The target is a family 43 glycosylhydrolase from Lachnospiraceae.

Target sequence: MIKILDGDCPDPAVFREGDTFYLTYSSGPYYPGLPICSSTDLVNWKMETYAVKDFEGKEIWAPDFFKYKDNKYYIYFSGAGTNWVIWSEHIQGPWSEPIDLKVGYIDPGHVTDEEGKRYLLLSGGHIVPLAADGLSIDLEPQNTNAYDGFLSVRPGVFARGSGQAVVSEIEYRTI

Starting minibinder: GIKIRFEESDDGLSVQVIDADGNVRGSNSIPAEVLRNSDRVLVTLEGIDPDDPSLPKSLLVDLRALPRLIR

Predicted starting complex, target first:
Amino acid sequence: MIKILDGDCPDPAVFREGDTFYLTYSSGPYYPGLPICSSTDLVNWKMETYAVKDFEGKEIWAPDFFKYKDNKYYIYFSGAGTNWVIWSEHIQGPWSEPIDLKVGYIDPGHVTDEEGKRYLLLSGGHIVPLAADGLSIDLEPQNTNAYDGFLSVRPGVFARGSGQAVVSEIEYRTI
Amino acid sequence: GIKIRFEESDDGLSVQVIDADGNVRGSNSIPAEVLRNSDRVLVTLEGIDPDDPSLPKSLLVDLRALPRLIR
């Protein structure tokens, strides 16, 4: 078991698959880029791999990291004035070459709607629809104020929003 | 303030926005298949009065790094 969190891990992105948590973080100018670590307890981390071996010296920032229903792992990240995606069928790789999404802004975040359509959230409240495979954009980014303010909720953690709503209680039931 | 109610079942996750008087002001649901394959879902609330600024029109439901409640 390799102890990972003694060092600087900026902009960490974490998700759960079964009993395993996977984490990557901004690697900035350092290579290999996008280190991937795993844990079963969120305390002890095993180094798994690096998702990017070479990126022509470009810096890598603000990753978003998850597994999608197509059984592929995706990392979206900012670098060189644009946003990128890489994917793999396995944590250990091989990871794809980075694909330039040709979209500005920073801090990409993958989201779906209630119908399963994919979007990329970007800085400044921007959102852009993704193609079904998540590897290209369909339209120009739109400001999320087009949703006329949304409220971000994370069950069991906290609720926050961008509107004027005041949340007094969050209730979660299993039936 | 408002109350946000989540109810999980075999069919998915229902979401309600409830005002202080106990009235449901907006709702929607996320099918189980979407929840199994997405950790972050932007849900448009149906029934919301668009002219009431105290009510959200959408919720960003973020289940990342938490145990999944639907397998």

Every structure and binding outcome here is a computer prediction, not a measurement.

Does predicted binding go up, down or stay flat with the binder mutations Arg40→Ser and Thr44→Tyr? Down. Arg40 lay against target Val111, and Thr44 made a backbone hydrogen bond to target Glu114. The variant has no reliable pose, so the cause is unclear.

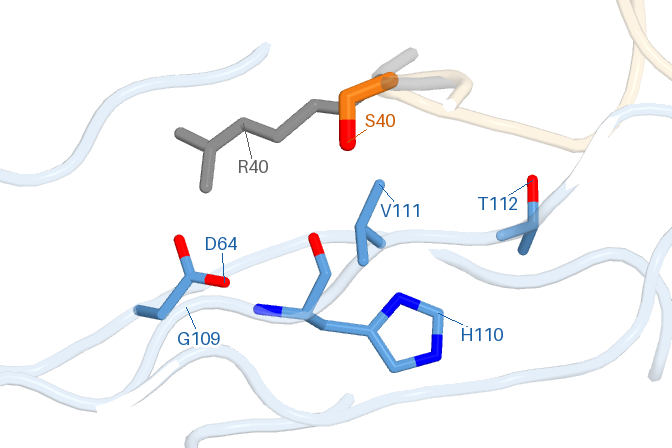
Arg40→Ser on the earlier pose near target Val111, with old side chains gray, new ones orange and target residues blue. In every panel, a dashed line is a polar contact in that particular model; the discussion ignores those that don't recur across predictions.

Is Asn37→Tyr with Ser58→Gln and Leu60→Met better, worse or a tie? Far better, by prediction, and this becomes the working design. Each keeps its contacts and reaches a target aromatic ring: helix residue Tyr37 adds Tyr68, while strand residues Gln58 and Met60 add Tyr147 and Phe150, respectively. Larger side chains plausibly bury more surface, though none can be credited alone.

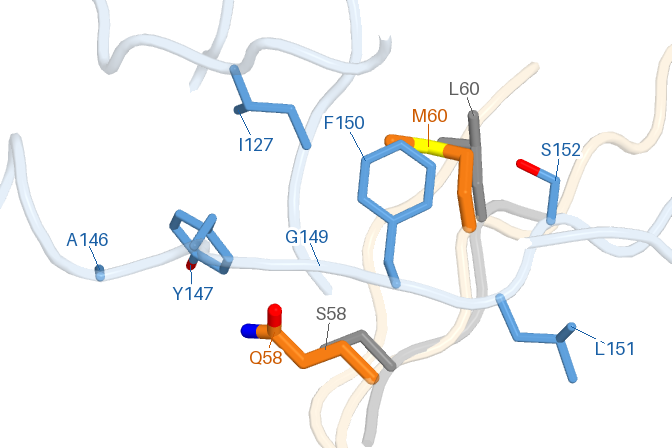
Leu60→Met and Ser58→Gln beside target Tyr147 and Phe150.

Should we expect weaker binding from Tyr37→Asn, Leu42→Arg and Pro53→Asp? Yes, much weaker. Asn37 loses target Tyr68. Arg42 hydrogen-bonds to target Tyr119 but gives up Ile127 and Tyr147, and Asp53 bonds to target Ser162. The new polar contacts apparently cannot replace the lost packing.

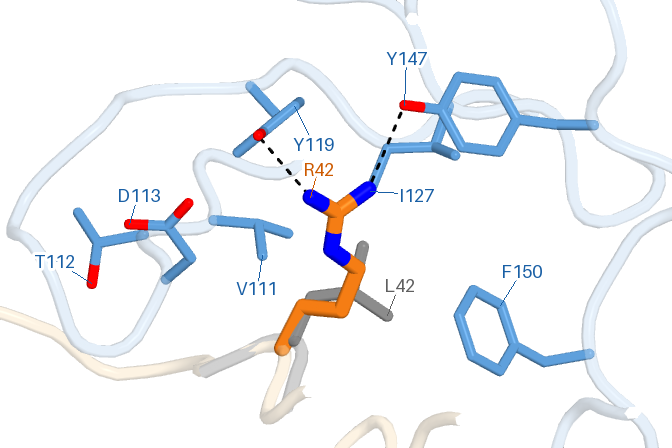
Leu42→Arg among target Tyr119, Ile127 and Phe150.

Will Glu7→Met, Asp62→Tyr and Ala65→Pro let the binder engage more strongly? No, far less strongly in the model, with no dependable pose. Glu7 and Asp62 formed salt bridges with target Arg173 and Arg154, which neutral replacements cannot do. Proline may also strain the loop at 65.

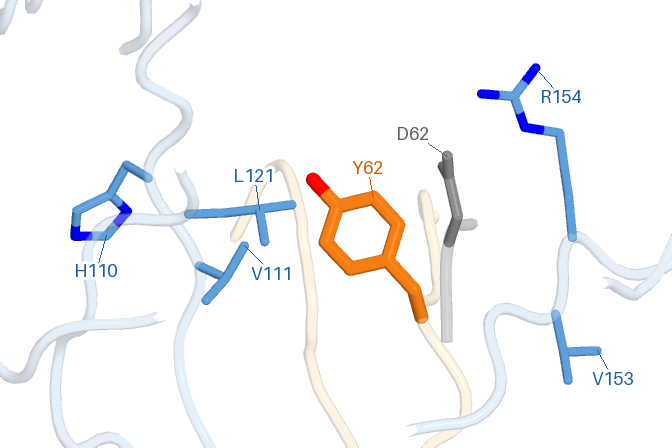
Asp62→Tyr on the earlier pose near target Arg154.

Does the binder hold on differently with Ser9→Asp, Tyr37→Arg and Leu59→Phe? Yes, its predicted hold is much poorer, and its placement uncertain. Ser9 only grazed the target, while Leu59 rested on target Leu151. Arg37 would bring positive charge beside target Lys69, a possible source of repulsion.

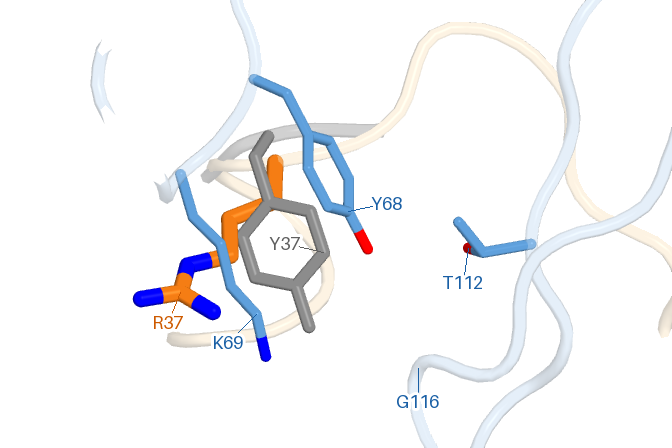
Tyr37→Arg on the earlier pose beside target Tyr68 and Lys69.

Which way does predicted binding move with Val34→Ile and Val61→Ile? Up, and both join the working design. Val34 only brushed the target's Glu114–Gly116 turn, whereas Ile34, one carbon larger, nestles against it. Ile61 remains marginal, so position 34 is the likelier contributor, although this trial cannot separate them.

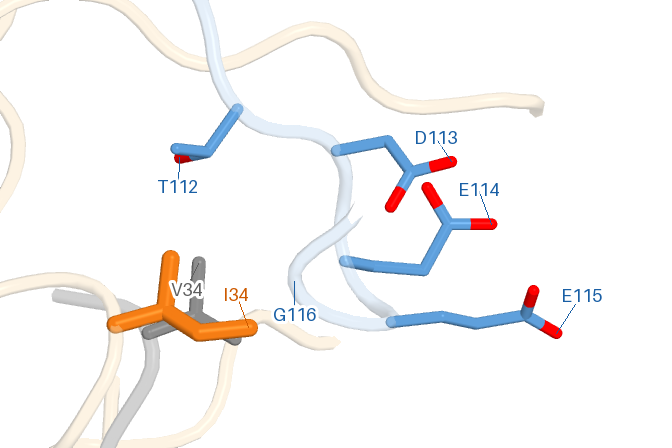
Val34→Ile against target Glu114, Glu115 and Gly116.

How does Glu7→Lys with Leu42→Tyr rate? Far worse in the prediction, with no trustworthy pose. Lys7 puts a like charge where glutamate paired with target Arg173. Tyrosine may also be too bulky for Leu42's place among target Tyr119, Ile127 and Phe150.

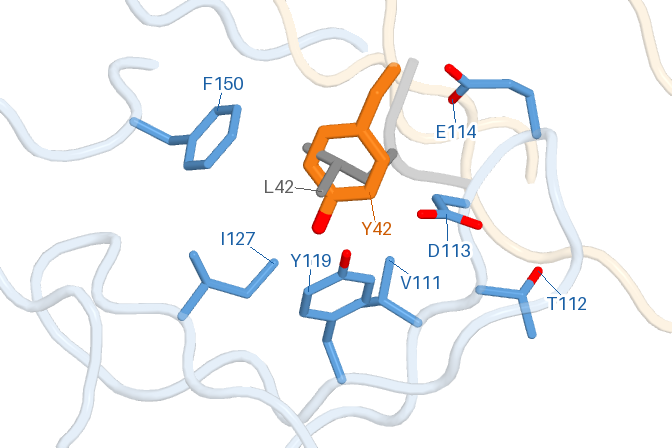
Leu42→Tyr on the earlier pose among target Tyr119, Ile127 and Phe150.

Would one anticipate poorer binding from Ile34→Arg and Asp39→Tyr? Yes, far poorer, and no clear pose emerges. Asp39 scarcely met the target. Arginine might seem suited to target Glu114 and Glu115, but isoleucine's compact fit there may matter more than charge.

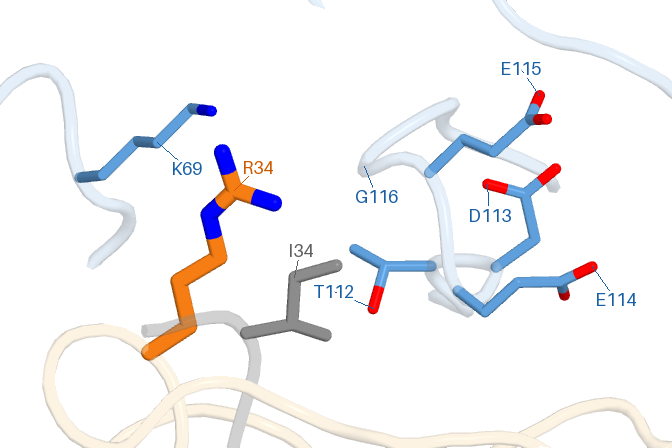
Ile34→Arg on the earlier pose near target Glu114 and Glu115.

Can Tyr37→Asn and Ser54→Asp strengthen engagement? No, it is predicted to weaken sharply. Loop position 54 stays peripheral, while Asn37 again loses target Tyr68, and the binder's Gln58 slips off target Phe150. This supports a ring at 37 without isolating its effect.

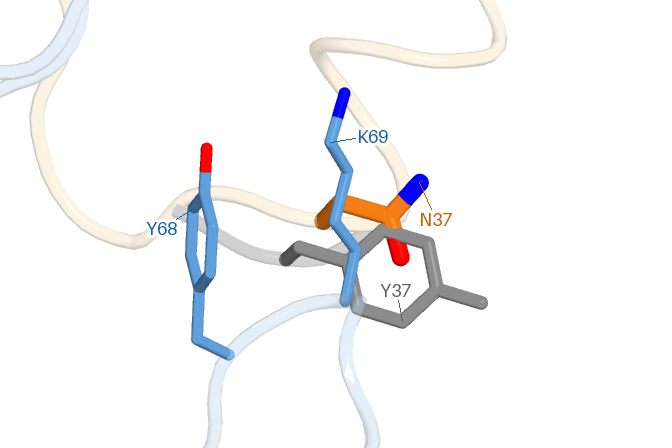
Tyr37→Asn beside target Tyr68 and Lys69.

Do Ile2→Phe and Glu8→Leu change the binder's grip? Yes, the modelled grip loosens. Both keep their backbone pairing, and Phe2 adds packing against target Ala165 and Val166. Leu8, however, loses glutamate's hydrogen bond and packing with target Tyr172, which may outweigh that gain.

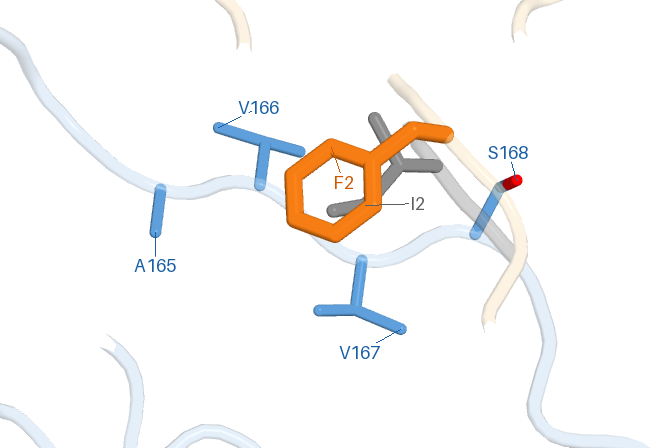
Ile2→Phe alongside target Ala165, Val166 and Val167.

Does binding rise, fall or hold steady with Ile4→Met and Leu55→Glu? It is predicted to fall steeply, leaving the pose unresolved. Ile4 touched target Val167 and paired with the strand at Glu169 and Glu171, a role that suits its branched shape. Leu55 hardly made contact, but charge there might disturb the binder's own loop.

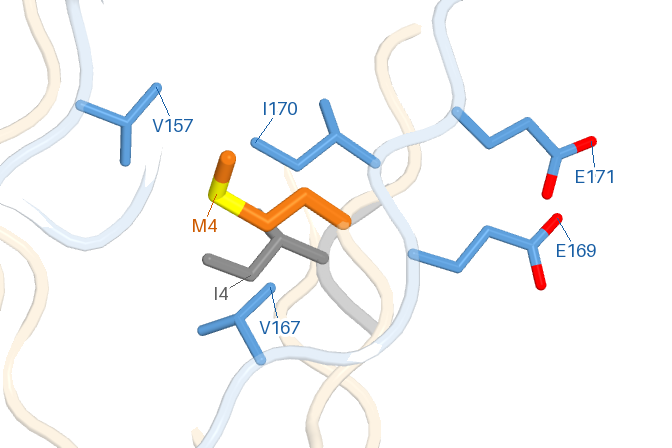
Ile4→Met on the earlier pose near target Val167 and Ile170.

Where would Ser38→Gln with Arg40→Lys and Leu66→Ala place against the working design? Far behind, by prediction. Gln38 trades a hydrogen bond to target Thr112 for one to His110. Lys40 keeps the salt bridge to target Asp64 but loses Gly109, and Ala66 still touches target Tyr172. These modest shifts do not readily explain the drop.

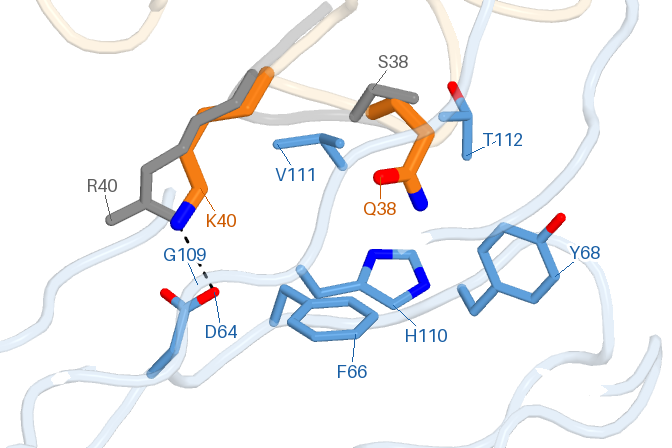
Arg40→Lys and Ser38→Gln near target Asp64, His110 and Thr112.

Is weaker binding expected from Leu13→Phe and Leu66→Gln? Yes, by a wide margin. Both leucines leaned on target Tyr172. Phe13 still does, but polar Gln66 leaves the ring, suggesting that 66 benefits from a sizeable hydrophobic side chain. The binder's Ile34 also loses contacts.

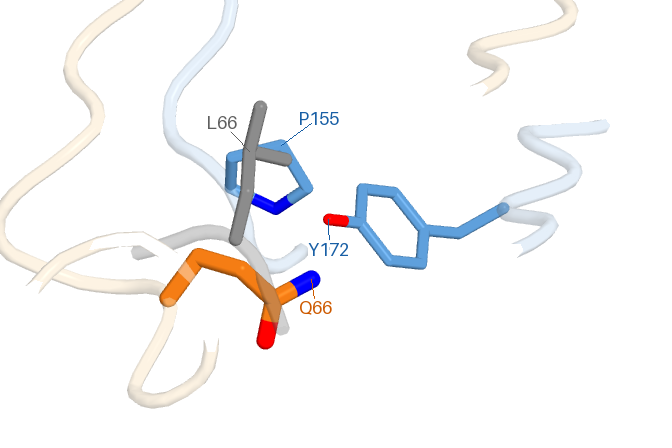
Leu66→Gln near target Pro155 and Tyr172.

Will Pro67→Gly and Leu69→Lys make the binder engage more tightly? Yes, the model says so, and both enter the working design. Their own contacts do not explain it: Gly67 largely lets go of target Tyr172, and Lys69 has no lasting partner. Elsewhere, the binder's Ile30 and Pro31 gain target Glu114, and Ile34 gains Thr112. Perhaps a more flexible tail lets the binder settle differently.

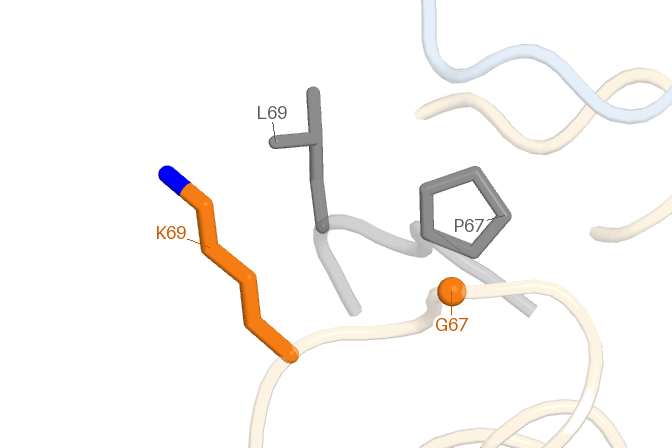
Pro67→Gly and Leu69→Lys, with the old binder on the new pose and no target residue close enough to draw.

Does swapping in Leu55→Ala and Ala65→Lys alter the hold? Yes, the computed hold is much weaker, without a convincing pose. These loop residues only skimmed the target, Leu55 at Gly161 and Ala65 at Pro155 and Gly156, so the contacts offer little explanation.

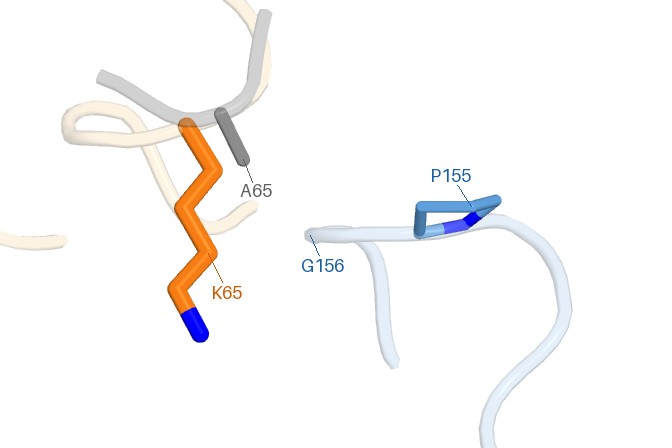
Ala65→Lys on the earlier pose near target Pro155 and Gly156.

Is predicted binding up, down or level after Leu42→Pro and Ile61→Val? Far down. Position 61 stays at the fringe, but Pro42 loses leucine's packing on target Tyr119, Tyr147 and Phe150, along with its backbone bond to Thr112. Proline lacks an amide hydrogen, so it probably disrupts the strand pairing.

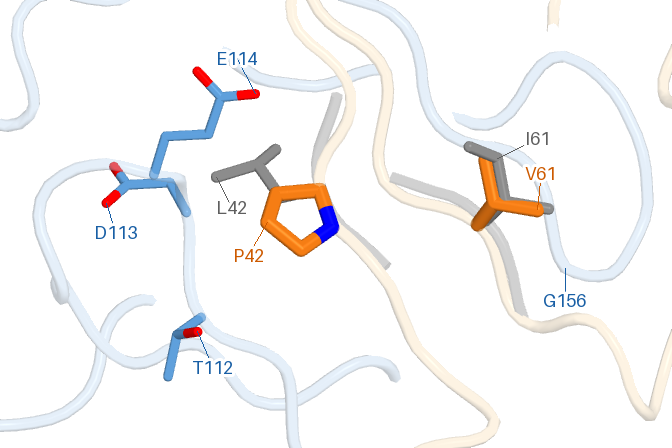
Leu42→Pro and Ile61→Val near target Thr112 and Gly156, with the old binder on the new pose.

Does Leu55→Tyr with Met60→Trp come out better, worse or even? Far worse, as modelled, with no settled pose. Met60 by now sits among target Val111, Leu121, Ile127 and Phe158, where rigid tryptophan may not fit. Replacing Leu55, despite its slight contact, may contribute too.

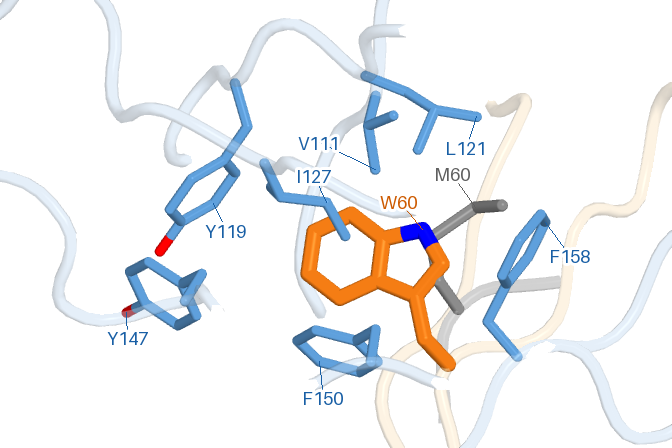
Met60→Trp on the earlier pose among target Val111, Leu121, Ile127 and Phe158.

Should Thr44→Asn and Ile70→Leu be expected to weaken binding? Yes, greatly. Position 44 loses only a faint contact with target Glu114. Ile70 covered target Val14, Phe15, Phe21 and Leu42, whereas Leu70 lies against Tyr172 instead. Abandoning that hydrophobic patch is a plausible cost.

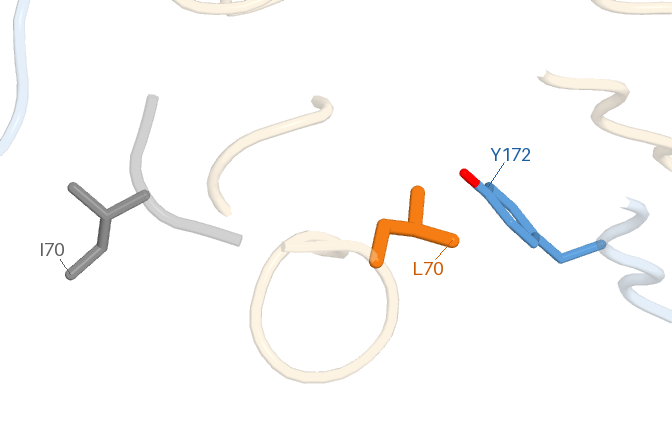
Ile70→Leu near target Tyr172, with the old binder on the new pose.

The best design overall carries Val34→Ile, Asn37→Tyr, Ser58→Gln, Leu60→Met, Val61→Ile, Pro67→Gly and Leu69→Lys. It is predicted to bind far better than the starting design, with a confidently modelled interface.

Final minibinder: GIKIRFEESDDGLSVQVIDADGNVRGSNSIPAEILRYSDRVLVTLEGIDPDDPSLPKQLMIDLRALGRKIR

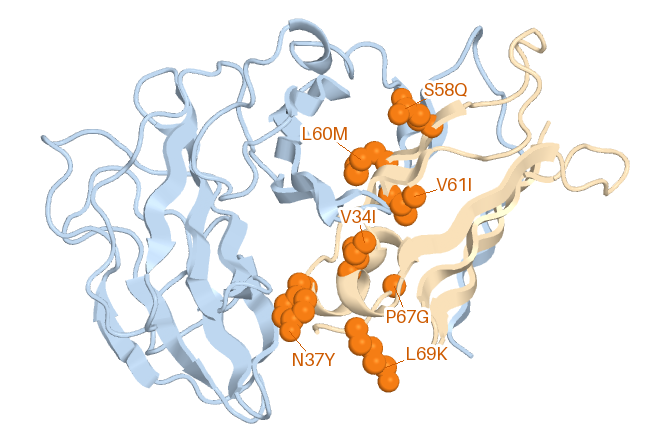
The final complex, with the target pale blue, the binder pale orange and changed side chains as orange spheres.

What does this target want? The predictions favor a binder that pairs backbone with it in three places: binder residues 2–8 along target Val166–Ile175, Arg40 and Leu42 at target Thr112, and binder residues 57–62 along target Gly156–Arg160.

Around that frame, they favor well-fitted hydrophobic side chains at binder positions 4, 34, 42, 60, 66 and 70. Tyr37 supplies a ring against target Tyr68, and Gln58 reaches target Tyr147 and Phe150. The favored polar partners are Glu7 for target Arg173, Glu8 for target Tyr172 and Arg40 for target Asp64, while the tail accepts Gly67 and Lys69.

The predictions argue against proline, charge or a large ring at 42, tryptophan at 60, arginine at 34 or 37, and replacing either glutamate or Leu55. Since mutations always came in groups, each preference remains an inference.